The target is an HTH araC/xylS-type domain-containing protein from Spirochaetota, and the sequence here may be just one domain of it. Proteins of this family typically bind DNA through helix-turn-helix motifs.

Target sequence: MIVTSPIPYLCLVRLKKACSLLIQTSFPVTQISQLCGFNDSNFFCKLFRRKYSESPLRYRRKMVKQQSLKT

The binder is an antibody Fv, starting from this heavy and light chain pair: VH: QVQLVQSGAEVKKPGSSVKVSCKASGGSSNKLYVSWVRQAPGQGLEWMGGIVSLADLTNYAQKFQGRVTITADESTSTAYMELSSLRSEDTAVYYCARESNEALKESTSGSLLFVIWGQGTTVTVSS VL: QSALTQPASVSASPGQSITISCTGTSSDIGAYNGVSWYQQHPGKAPKLLIFDDSKRLSGVSHRFSGSKSGNTASLTISGLQAEDEADYYCASRASKGIGVFGTGTKVTVL

Computed backbone of the complex, before any changes:
Amino acid sequence: MIVTSPIPYLCLVRLKKACSLLIQTSFPVTQISQLCGFNDSNFFCKLFRRKYSESPLRYRRKMVKQQSLKT
Amino acid sequence: QVQLVQSGAEVKKPGSSVKVSCKASGGSSNKLYVSWVRQAPGQGLEWMGGIVSLADLTNYAQKFQGRVTITADESTSTAYMELSSLRSEDTAVYYCARESNEALKESTSGSLLFVIWGQGTTVTVSS
Amino acid sequence: QSALTQPASVSASPGQSITISCTGTSSDIGAYNGVSWYQQHPGKAPKLLIFDDSKRLSGVSHRFSGSKSGNTASLTISGLQAEDEADYYCASRASKGIGVFGTGTKVTVL
Repeated sequence: MIVTSPIPYLCLVRLKKACSLLIQTSFPVTQISQLCGFNDSNFFCKLFRRKYSESPLRYRRKMVKQQSLKT
Repeated sequence: QVQLVQSGAEVKKPGSSVKVSCKASGGSSNKLYVSWVRQAPGQGLEWMGGIVSLADLTNYAQKFQGRVTITADESTSTAYMELSSLRSEDTAVYYCARESNEALKESTSGSLLFVIWGQGTTVTVSS
Repeated sequence: QSALTQPASVSASPGQSITISCTGTSSDIGAYNGVSWYQQHPGKAPKLLIFDDSKRLSGVSHRFSGSKSGNTASLTISGLQAEDEADYYCASRASKGIGVFGTGTKVTVL
């Protein structure tokens, strides 16, 4: 049986904050990771992809594009 | 289109505080992301700080840390910048600015994307 | 955080080209942070021209172009016109989302 650990609740809270920064600001991904309390931006990106199935930058582009279509 | 309208000019004495407002209107989102930039007479632009209300994030340039407070009131779509312990060198035009969704959609390199600017608020500090 | 370094002034005749340099450090321009360029006419708020080093904002004349190498970015204005007489600022992000502007360059059209 292969079992991956669930994402810790604190990390989920930090990822939600990262999503907010991604869609509302142009902050670089490395700075977003630091501002959200991650010490390692590579770990942040891997965890983000695990939760959202895409990179932070692709997530930003997708979500900002969706906002533009709703205007 | 999003517009930023700032409060009117102020004349202040040294040692006092000033609080400038910046009201956002015309957008499809009520969440506030606003930066504050000042320009002393004959001088260049100086980034002071900003607020991302959705993320509960405020950041400040080190020069202003401890003297500047940036807040937001989402119910009125208004951001505020308060600068305390005013000195004559704080005489400047104070702008609020924000990034546009159009520029953010195209940007990949983390640039400052200040497309939308308020009209500026002149603060004069004199004895 | 120190301001990005720009020449204080540049001048040229109509129709000529000028280039404005913007030099930072490894912690701002050299940290893969994109450079943006702003034009400011007297009494007016700045206007964004270029972002991500070389991308023009929609509606900006193709006479404006940007580039970057190492810690130095450049704005080039070709076919200089009287309306280009203004102050120009580069800007970059530094650590923790902090913004930084250049010292500014006054462009004079002779």

The target site combines helical residues from Lys17 to Gln24, a loop from Thr25 to Pro28, Gln31 and Leu35 just beyond it, and a later helical stretch between Leu57 and Ser68. It mixes greasy side chains such as Leu21 and Val64 with polar and positively charged ones such as Gln24, Arg61 and Lys65. In the starting model the heavy chain covers most of this, while light CDR-L3 reaches Ser26 through Gln31.

Nothing here was measured at the bench: the structures and the effects on binding are all computational predictions. Residues are numbered sequentially along each chain, not by an antibody scheme. Each design is built on the reference, meaning the best design so far.

### Design 1: heavy p.Ser109Gln

Here's the takeaway for heavy p.Ser109Gln, in CDR-H3: predicted binding improves, and this becomes the reference. Neither the old serine nor the new glutamine holds a steady contact with the target, so the contacts don't explain the gain. An indirect effect on the loop is possible, but the model doesn't show one.

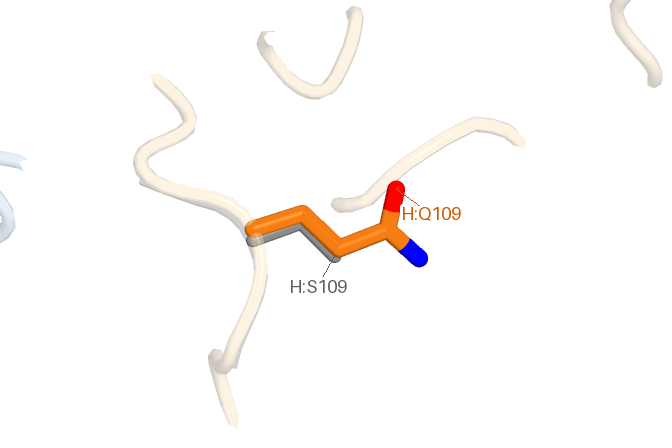
Heavy p.Ser109Gln, with the old side chain in gray and the new one in orange; target residues would be blue, but none is close enough to be drawn. These views use one predicted model apiece and draw its polar contacts as dashes; a bond that most other predictions lack is treated as absent in the text.

### Design 2: heavy p.Val52Thr, heavy p.Ala55Glu and light p.Gly97Ser

The predicted affinity of the variant carrying heavy p.Val52Thr, heavy p.Ala55Glu and light p.Gly97Ser, set against the running best, comes out far behind. The reference stays put. Before the changes, Val52 and Ala55 in CDR-H2 both touch the target's Leu21, with Val52 also meeting Gln24 and Thr25 and Ala55 meeting Lys17. In CDR-L3, the backbone of Gly97 hydrogen-bonds to Gln31. The variant can't be modelled reliably in place, so its new contacts are unknown. Putting polar or charged groups beside Leu21 may hurt, but the three changes can't be separated.

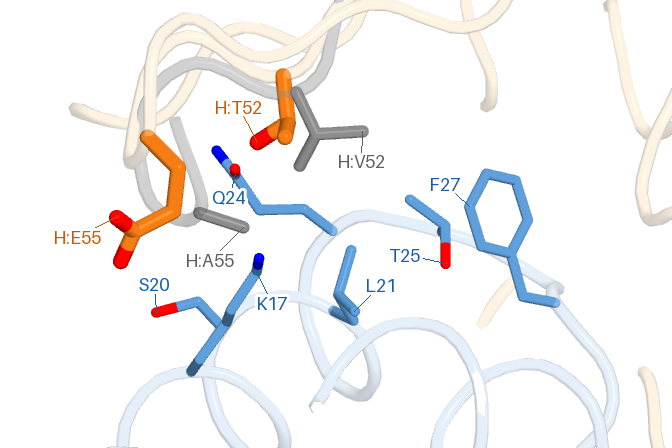
Heavy p.Ala55Glu and p.Val52Thr, laid onto the earlier design's pose, near the target's Lys17, Ser20, Leu21, Gln24, Thr25 and Phe27.

### Design 3: light p.Arg93Tyr

Under light p.Arg93Tyr, in CDR-L3, interaction with the target is predicted to be favoured, and the change is carried forward. Arg93 hydrogen-bonds to the target's Ser26 and lies against Phe27 and Pro28. Tyr93 keeps all of that and adds packing against Ser26. Elsewhere, light Asn33 now meets Pro28 and the backbone of light Lys96 hydrogen-bonds to Gln31, while heavy Ala55 loses Lys17. A plausible reason is that an aromatic ring suits Phe27 and Pro28 better than a charged chain does, while its hydroxyl can still serve Ser26.

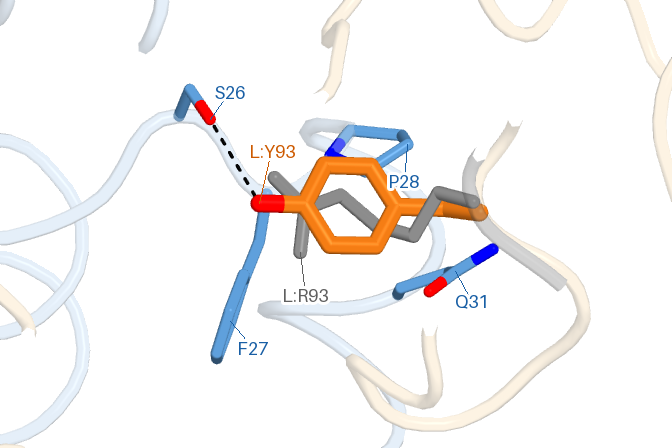
Light p.Arg93Tyr beside the target's Ser26, Phe27, Pro28 and Gln31.

### Design 4: heavy p.Tyr33Trp

The affinity conferred by heavy p.Tyr33Trp, in CDR-H1, is predicted to roughly equal that of the running best, so the reference is unchanged. Tyr33 touches the target's Thr25 and Phe27; Trp33 touches Gln24 and Thr25 instead. Heavy Glu99 also loses its hydrogen bonds to Ser26 and its contact with Thr25. Both residues are large aromatics, which may be why one replaces the other at so little predicted cost.

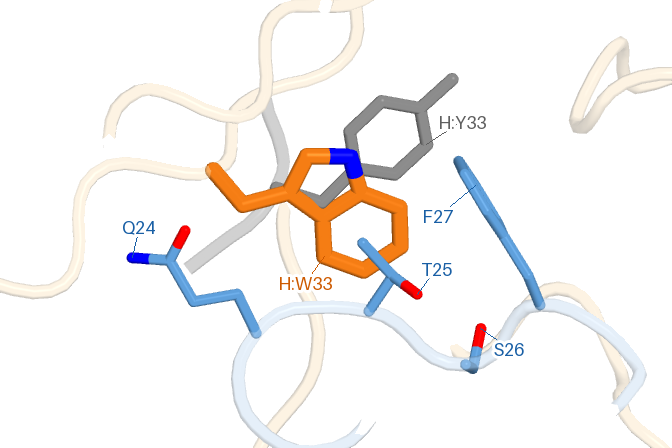
Heavy p.Tyr33Trp beside the target's Gln24, Thr25, Ser26 and Phe27.

### Design 5: light p.Asn33Tyr

For the light p.Asn33Tyr variant, in CDR-L1, the interface is predicted to bind worse, and the change is dropped. On paper it looks richer: Asn33 touches only the target's Pro28, whereas Tyr33 touches Pro28 and Gln31, and heavy Val52 picks up Phe27. The contacts don't account for the loss. The bulkier ring may carry a cost that a contact list misses.

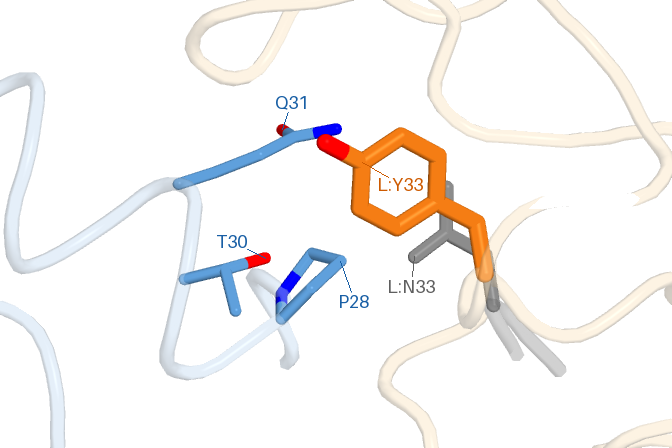
Light p.Asn33Tyr beside the target's Pro28, Thr30 and Gln31.

### Design 6: heavy p.Asp56Gly

Adding heavy p.Asp56Gly to the binder should make binding no different, to within the prediction's resolution. The reference stays as it is. This CDR-H2 position has no steady contact with the target as aspartate or as glycine, which fits a result this flat.

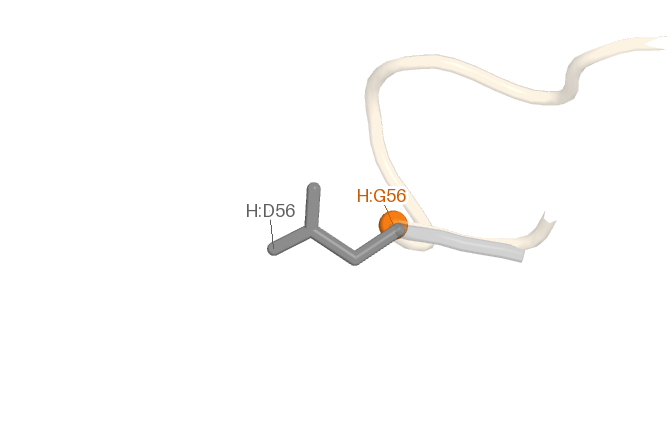
Heavy p.Asp56Gly, with no target residue close enough to be drawn.

### Design 7: heavy p.Leu104Arg, heavy p.Gly110Asp and light p.Ile98Thr

Here's the takeaway for heavy p.Leu104Arg, heavy p.Gly110Asp and light p.Ile98Thr together: predicted binding deteriorates badly, and none is kept. In the reference, Leu104 in CDR-H3 nestles among the target's Thr25, Ser26, Arg60 and Val64. Gly110, in the same loop, only grazes Ser26, Phe27 and Pro28, and light Ile98 in CDR-L3 has no steady contact. The model gives no dependable placement for the variant. Arg104 would bring positive charge close to the target's Arg60, a likely problem, but the blame can't be divided among the three from this design.

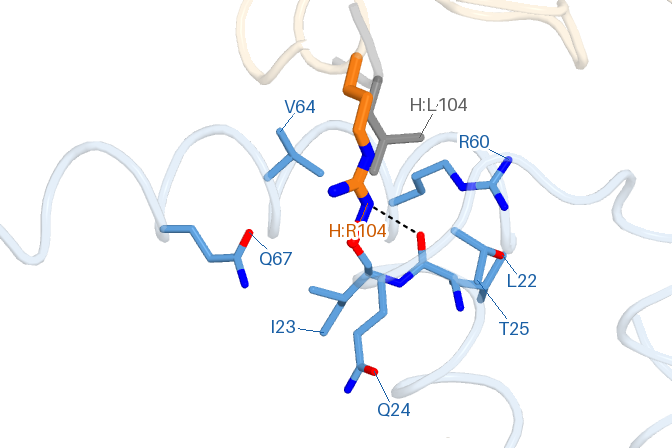
Heavy p.Leu104Arg beside the target's Leu22, Ile23, Gln24, Thr25, Arg60, Val64 and Gln67.

### Design 8: heavy p.Gly110Asn

The predicted affinity of the heavy p.Gly110Asn variant, set against the running best, comes out far behind, so the reference holds. This is a single change, so the drop belongs to it. Gly110 lies lightly along the target's Ser26, Phe27 and Pro28, and with asparagine there the model no longer settles on a trustworthy pose. The likely reason is size: glycine has no side chain, and there may be no space for one.

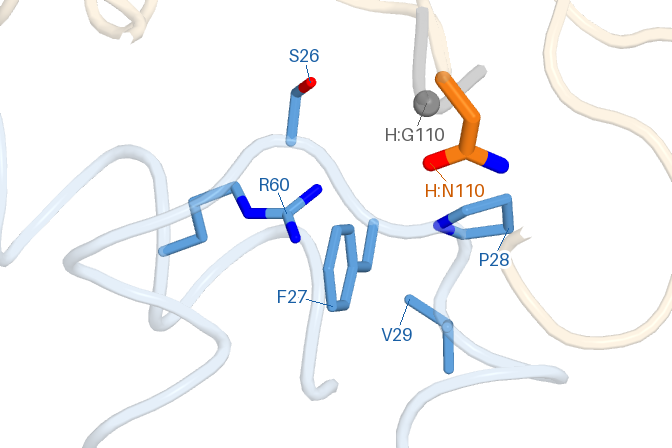
Heavy p.Gly110Asn beside the target's Ser26, Phe27, Pro28, Val29 and Arg60.

### Design 9: heavy p.Leu54Met

Under heavy p.Leu54Met, in CDR-H2, interaction with the target is predicted to be essentially unaffected, and the reference remains. Leu54 packs against the target's Gln24 and also hydrogen-bonds to it through its own backbone. Met54 keeps the packing but not the hydrogen bond. Leucine and methionine are both greasy and similar in size, which probably explains the small effect.

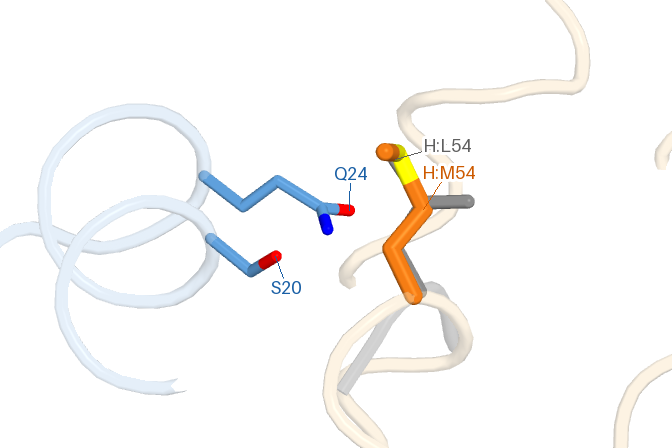
Heavy p.Leu54Met beside the target's Ser20 and Gln24.

### Design 10: heavy p.Gly110Leu

The affinity conferred by heavy p.Gly110Leu is predicted to trail that of the running best by a wide margin, and the change is not kept. The glycine's light contacts with the target's Ser26, Phe27 and Pro28 give way to a complex that can't be placed with confidence. Leucine is greasy where asparagine is polar, yet both fail here in the predictions, which points to bulk rather than polarity.

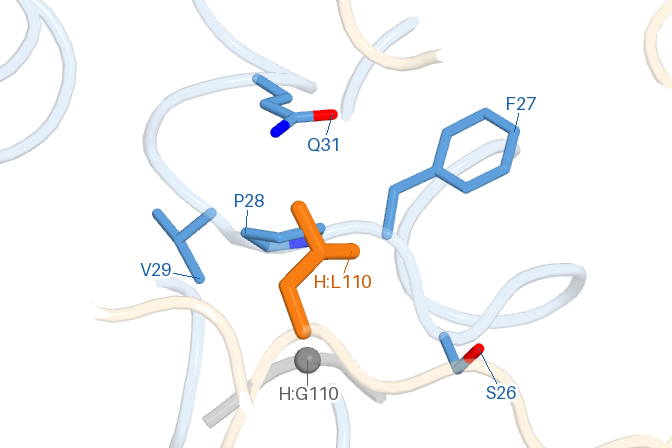
Heavy p.Gly110Leu, laid onto the earlier design's pose, near the target's Ser26, Phe27, Pro28, Val29 and Gln31.

### Design 11: heavy p.Glu99Leu

For the heavy p.Glu99Leu variant, in CDR-H3, the interface is predicted to bind better, and this is the new reference. Glu99 hydrogen-bonds to the target's Ser26, at both side chain and backbone, and touches Thr25 and Ser26. Leu99 gives up the hydrogen bonds but keeps both contacts. Heavy Val52 gains Phe27, and heavy Leu57 loses Leu35. One likely reading is that burying a charged glutamate costs more than its hydrogen bonds repay.

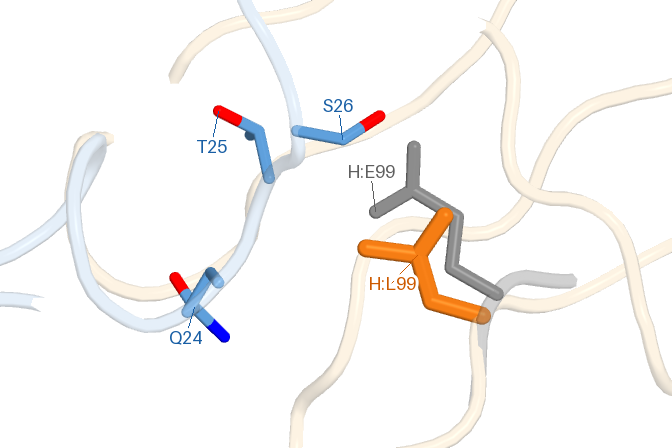
Heavy p.Glu99Leu beside the target's Gln24, Thr25 and Ser26.

### Design 12: heavy p.Thr108Asp

Adding heavy p.Thr108Asp, in CDR-H3, should make binding no different by the prediction, and the reference stays. Thr108 rests against the target's Leu57; Asp108 instead forms a salt bridge with Arg61. Heavy Val52 loses Phe27 along the way. The new charge pairing is sensible chemistry, but it may be offset by the contacts given up.

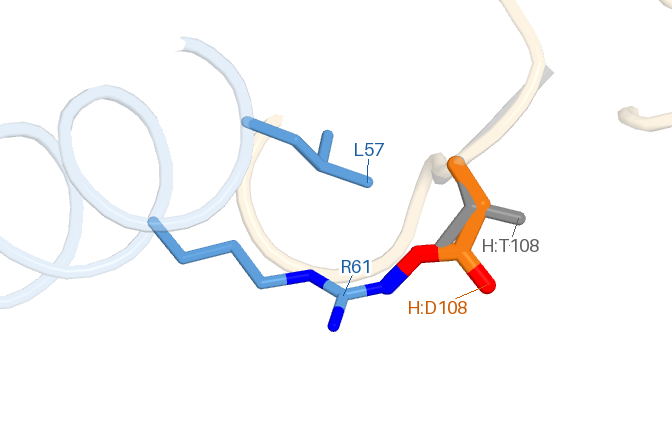
Heavy p.Thr108Asp beside the target's Leu57 and Arg61.

### Design 13: heavy p.Asn101Pro

Here's the takeaway for heavy p.Asn101Pro, in CDR-H3: predicted binding holds steady, and the reference is unchanged. Asn101 sits against the target's Val64, while Pro101 makes only faint contact with Val64 and Ser68. Asn101's contact is modest to begin with, so weakening it may simply matter little.

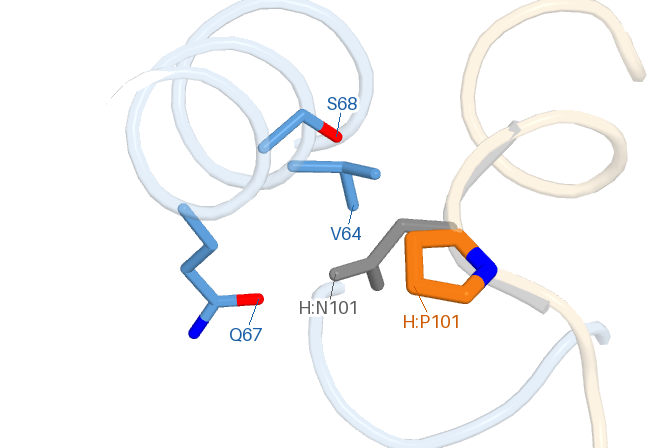
Heavy p.Asn101Pro beside the target's Val64, Gln67 and Ser68.

### Design 14: light p.Tyr93Thr

The predicted affinity of the light p.Tyr93Thr variant, set against the running best, comes out far behind, so Tyr93 stays. It had been hydrogen-bonding to the target's Ser26 and packing on Ser26, Phe27 and Pro28. Thr93 has only a hydrogen bond to Gln31. Heavy Leu57 gains Leu21, Phe27 and Leu35, but heavy Val52 loses Leu21, Thr25 and Phe27. Threonine is probably too small to replace the ring's contact with the loop.

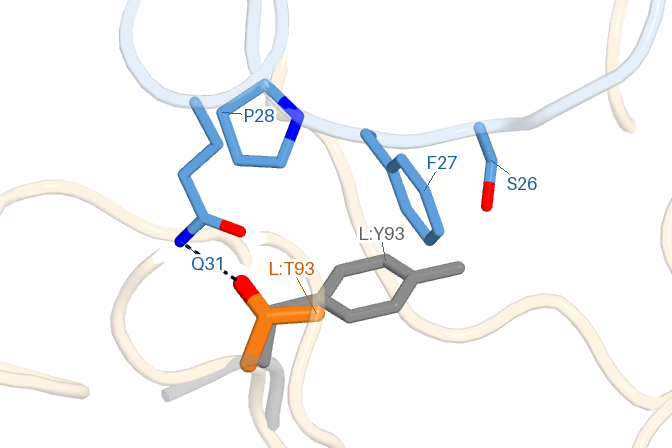
Light p.Tyr93Thr beside the target's Ser26, Phe27, Pro28 and Gln31.

### Design 15: heavy p.Leu104Tyr

Under heavy p.Leu104Tyr, interaction with the target is predicted to be disfavoured, and the reference keeps its leucine. Tyr104 retains Leu104's contacts with Thr25, Ser26, Arg60 and Val64, adds Ile23, and hydrogen-bonds to the backbone of Leu22, Ile23 and Thr25. The backbone of heavy Ser53 also gains a hydrogen bond to Gln24, while light Tyr93 loses its packing on Ser26. More contacts, yet a worse prediction: the list doesn't explain it, though tyrosine's extra size and polarity may be a poor trade for leucine here.

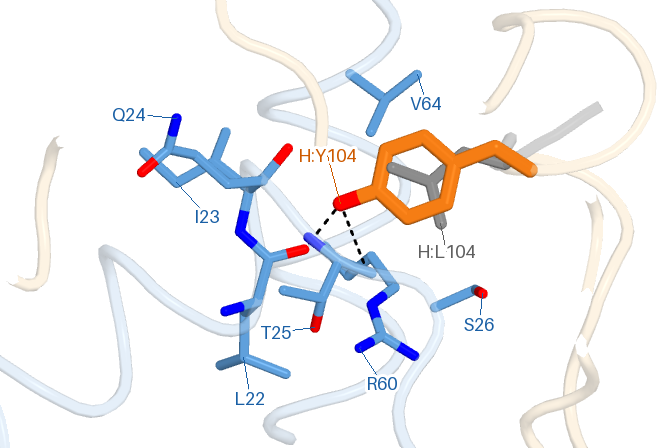
Heavy p.Leu104Tyr beside the target's Leu22, Ile23, Gln24, Thr25, Ser26, Arg60 and Val64.

### Design 16: heavy p.Leu32Gly, heavy p.Ala55Leu and heavy p.Lys105Met

The affinity conferred by heavy p.Leu32Gly, heavy p.Ala55Leu and heavy p.Lys105Met together is predicted to exceed that of the running best, and all three are carried forward. In CDR-H1, Leu32's contact with the target's Gln24 fades to a light touch with glycine. In CDR-H2, Ala55 meets Lys17 and Leu21, while Leu55 meets Ser20 and Leu21. In CDR-H3, Lys105 touches Val64; Met105 touches Val64 and Lys65, and its backbone hydrogen-bonds to Arg61. Backbone hydrogen bonds from heavy Lys31 and Leu54 to Gln24 disappear, as does Val52's contact with Phe27. Removing a lysine from beside Lys65 and Arg61 plausibly helps, but no single change can claim the gain.

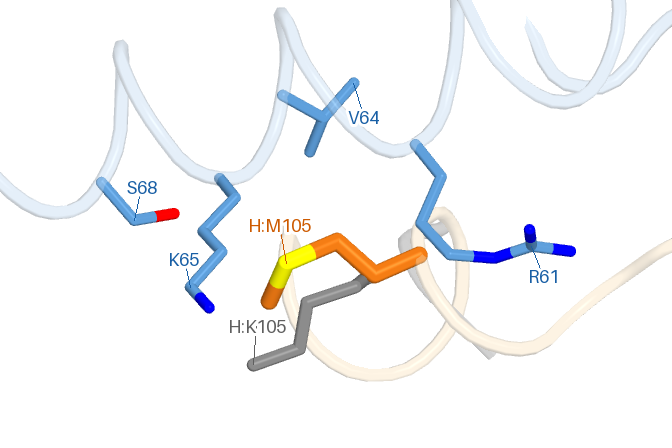
Heavy p.Lys105Met beside the target's Arg61, Val64, Lys65 and Ser68.

### The final design

The last design is the overall best. It is predicted to bind far better than the start, with a confidently modelled interface, and it carries heavy p.Leu32Gly, p.Ala55Leu, p.Glu99Leu, p.Lys105Met and p.Ser109Gln plus light p.Arg93Tyr: VH: QVQLVQSGAEVKKPGSSVKVSCKASGGSSNKGYVSWVRQAPGQGLEWMGGIVSLLDLTNYAQKFQGRVTITADESTSTAYMELSSLRSEDTAVYYCARLSNEALMESTQGSLLFVIWGQGTTVTVSS VL: QSALTQPASVSASPGQSITISCTGTSSDIGAYNGVSWYQQHPGKAPKLLIFDDSKRLSGVSHRFSGSKSGNTASLTISGLQAEDEADYYCASYASKGIGVFGTGTKVTVL

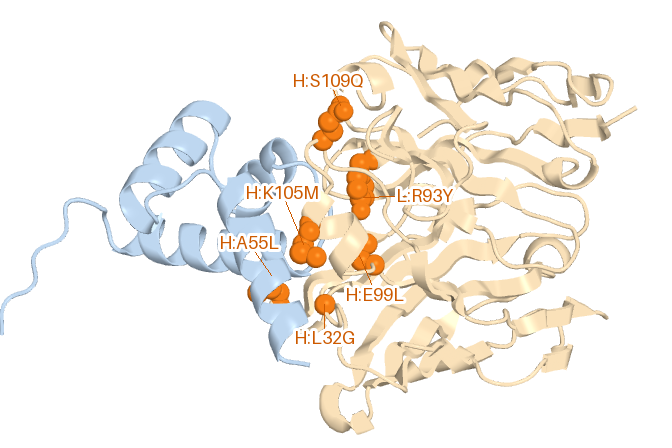
The whole final complex, with the target in pale blue, the binder in pale orange, and the side chains that differ from the start as orange spheres.

### What this target wants from a binder

The predictions favor a mostly greasy heavy-chain surface with an aromatic anchor from the light chain. Light position 93 is the clearest case: tyrosine, set against the target's Ser26, Phe27 and Pro28, is preferred over both arginine and threonine.

In CDR-H3, leucine is favored at 99, against Thr25 and Ser26, and at 104, where tyrosine does worse and arginine appears only in a failed combination. Position 110 should stay glycine: asparagine and leucine each fail alone, and aspartate fails in company. Methionine at 105, near Val64 and Lys65, and leucine at 55, near Leu21, look promising, but they arrive together with Gly32, so their separate worth is open. The same doubt covers the losses seen with Thr52 and Glu55.

Some positions are tolerant of the swaps tried: an aromatic at heavy 33, leucine or methionine at 54, and the changes at 56, 101 and 108. Light 33 is predicted to prefer asparagine to tyrosine.

What to avoid, then, is bulk at heavy 110, a small side chain at light 93, and trusting contact counts alone. Glu99 gives up hydrogen bonds and the prediction improves; Leu104 gives way to a residue with more contacts and it worsens.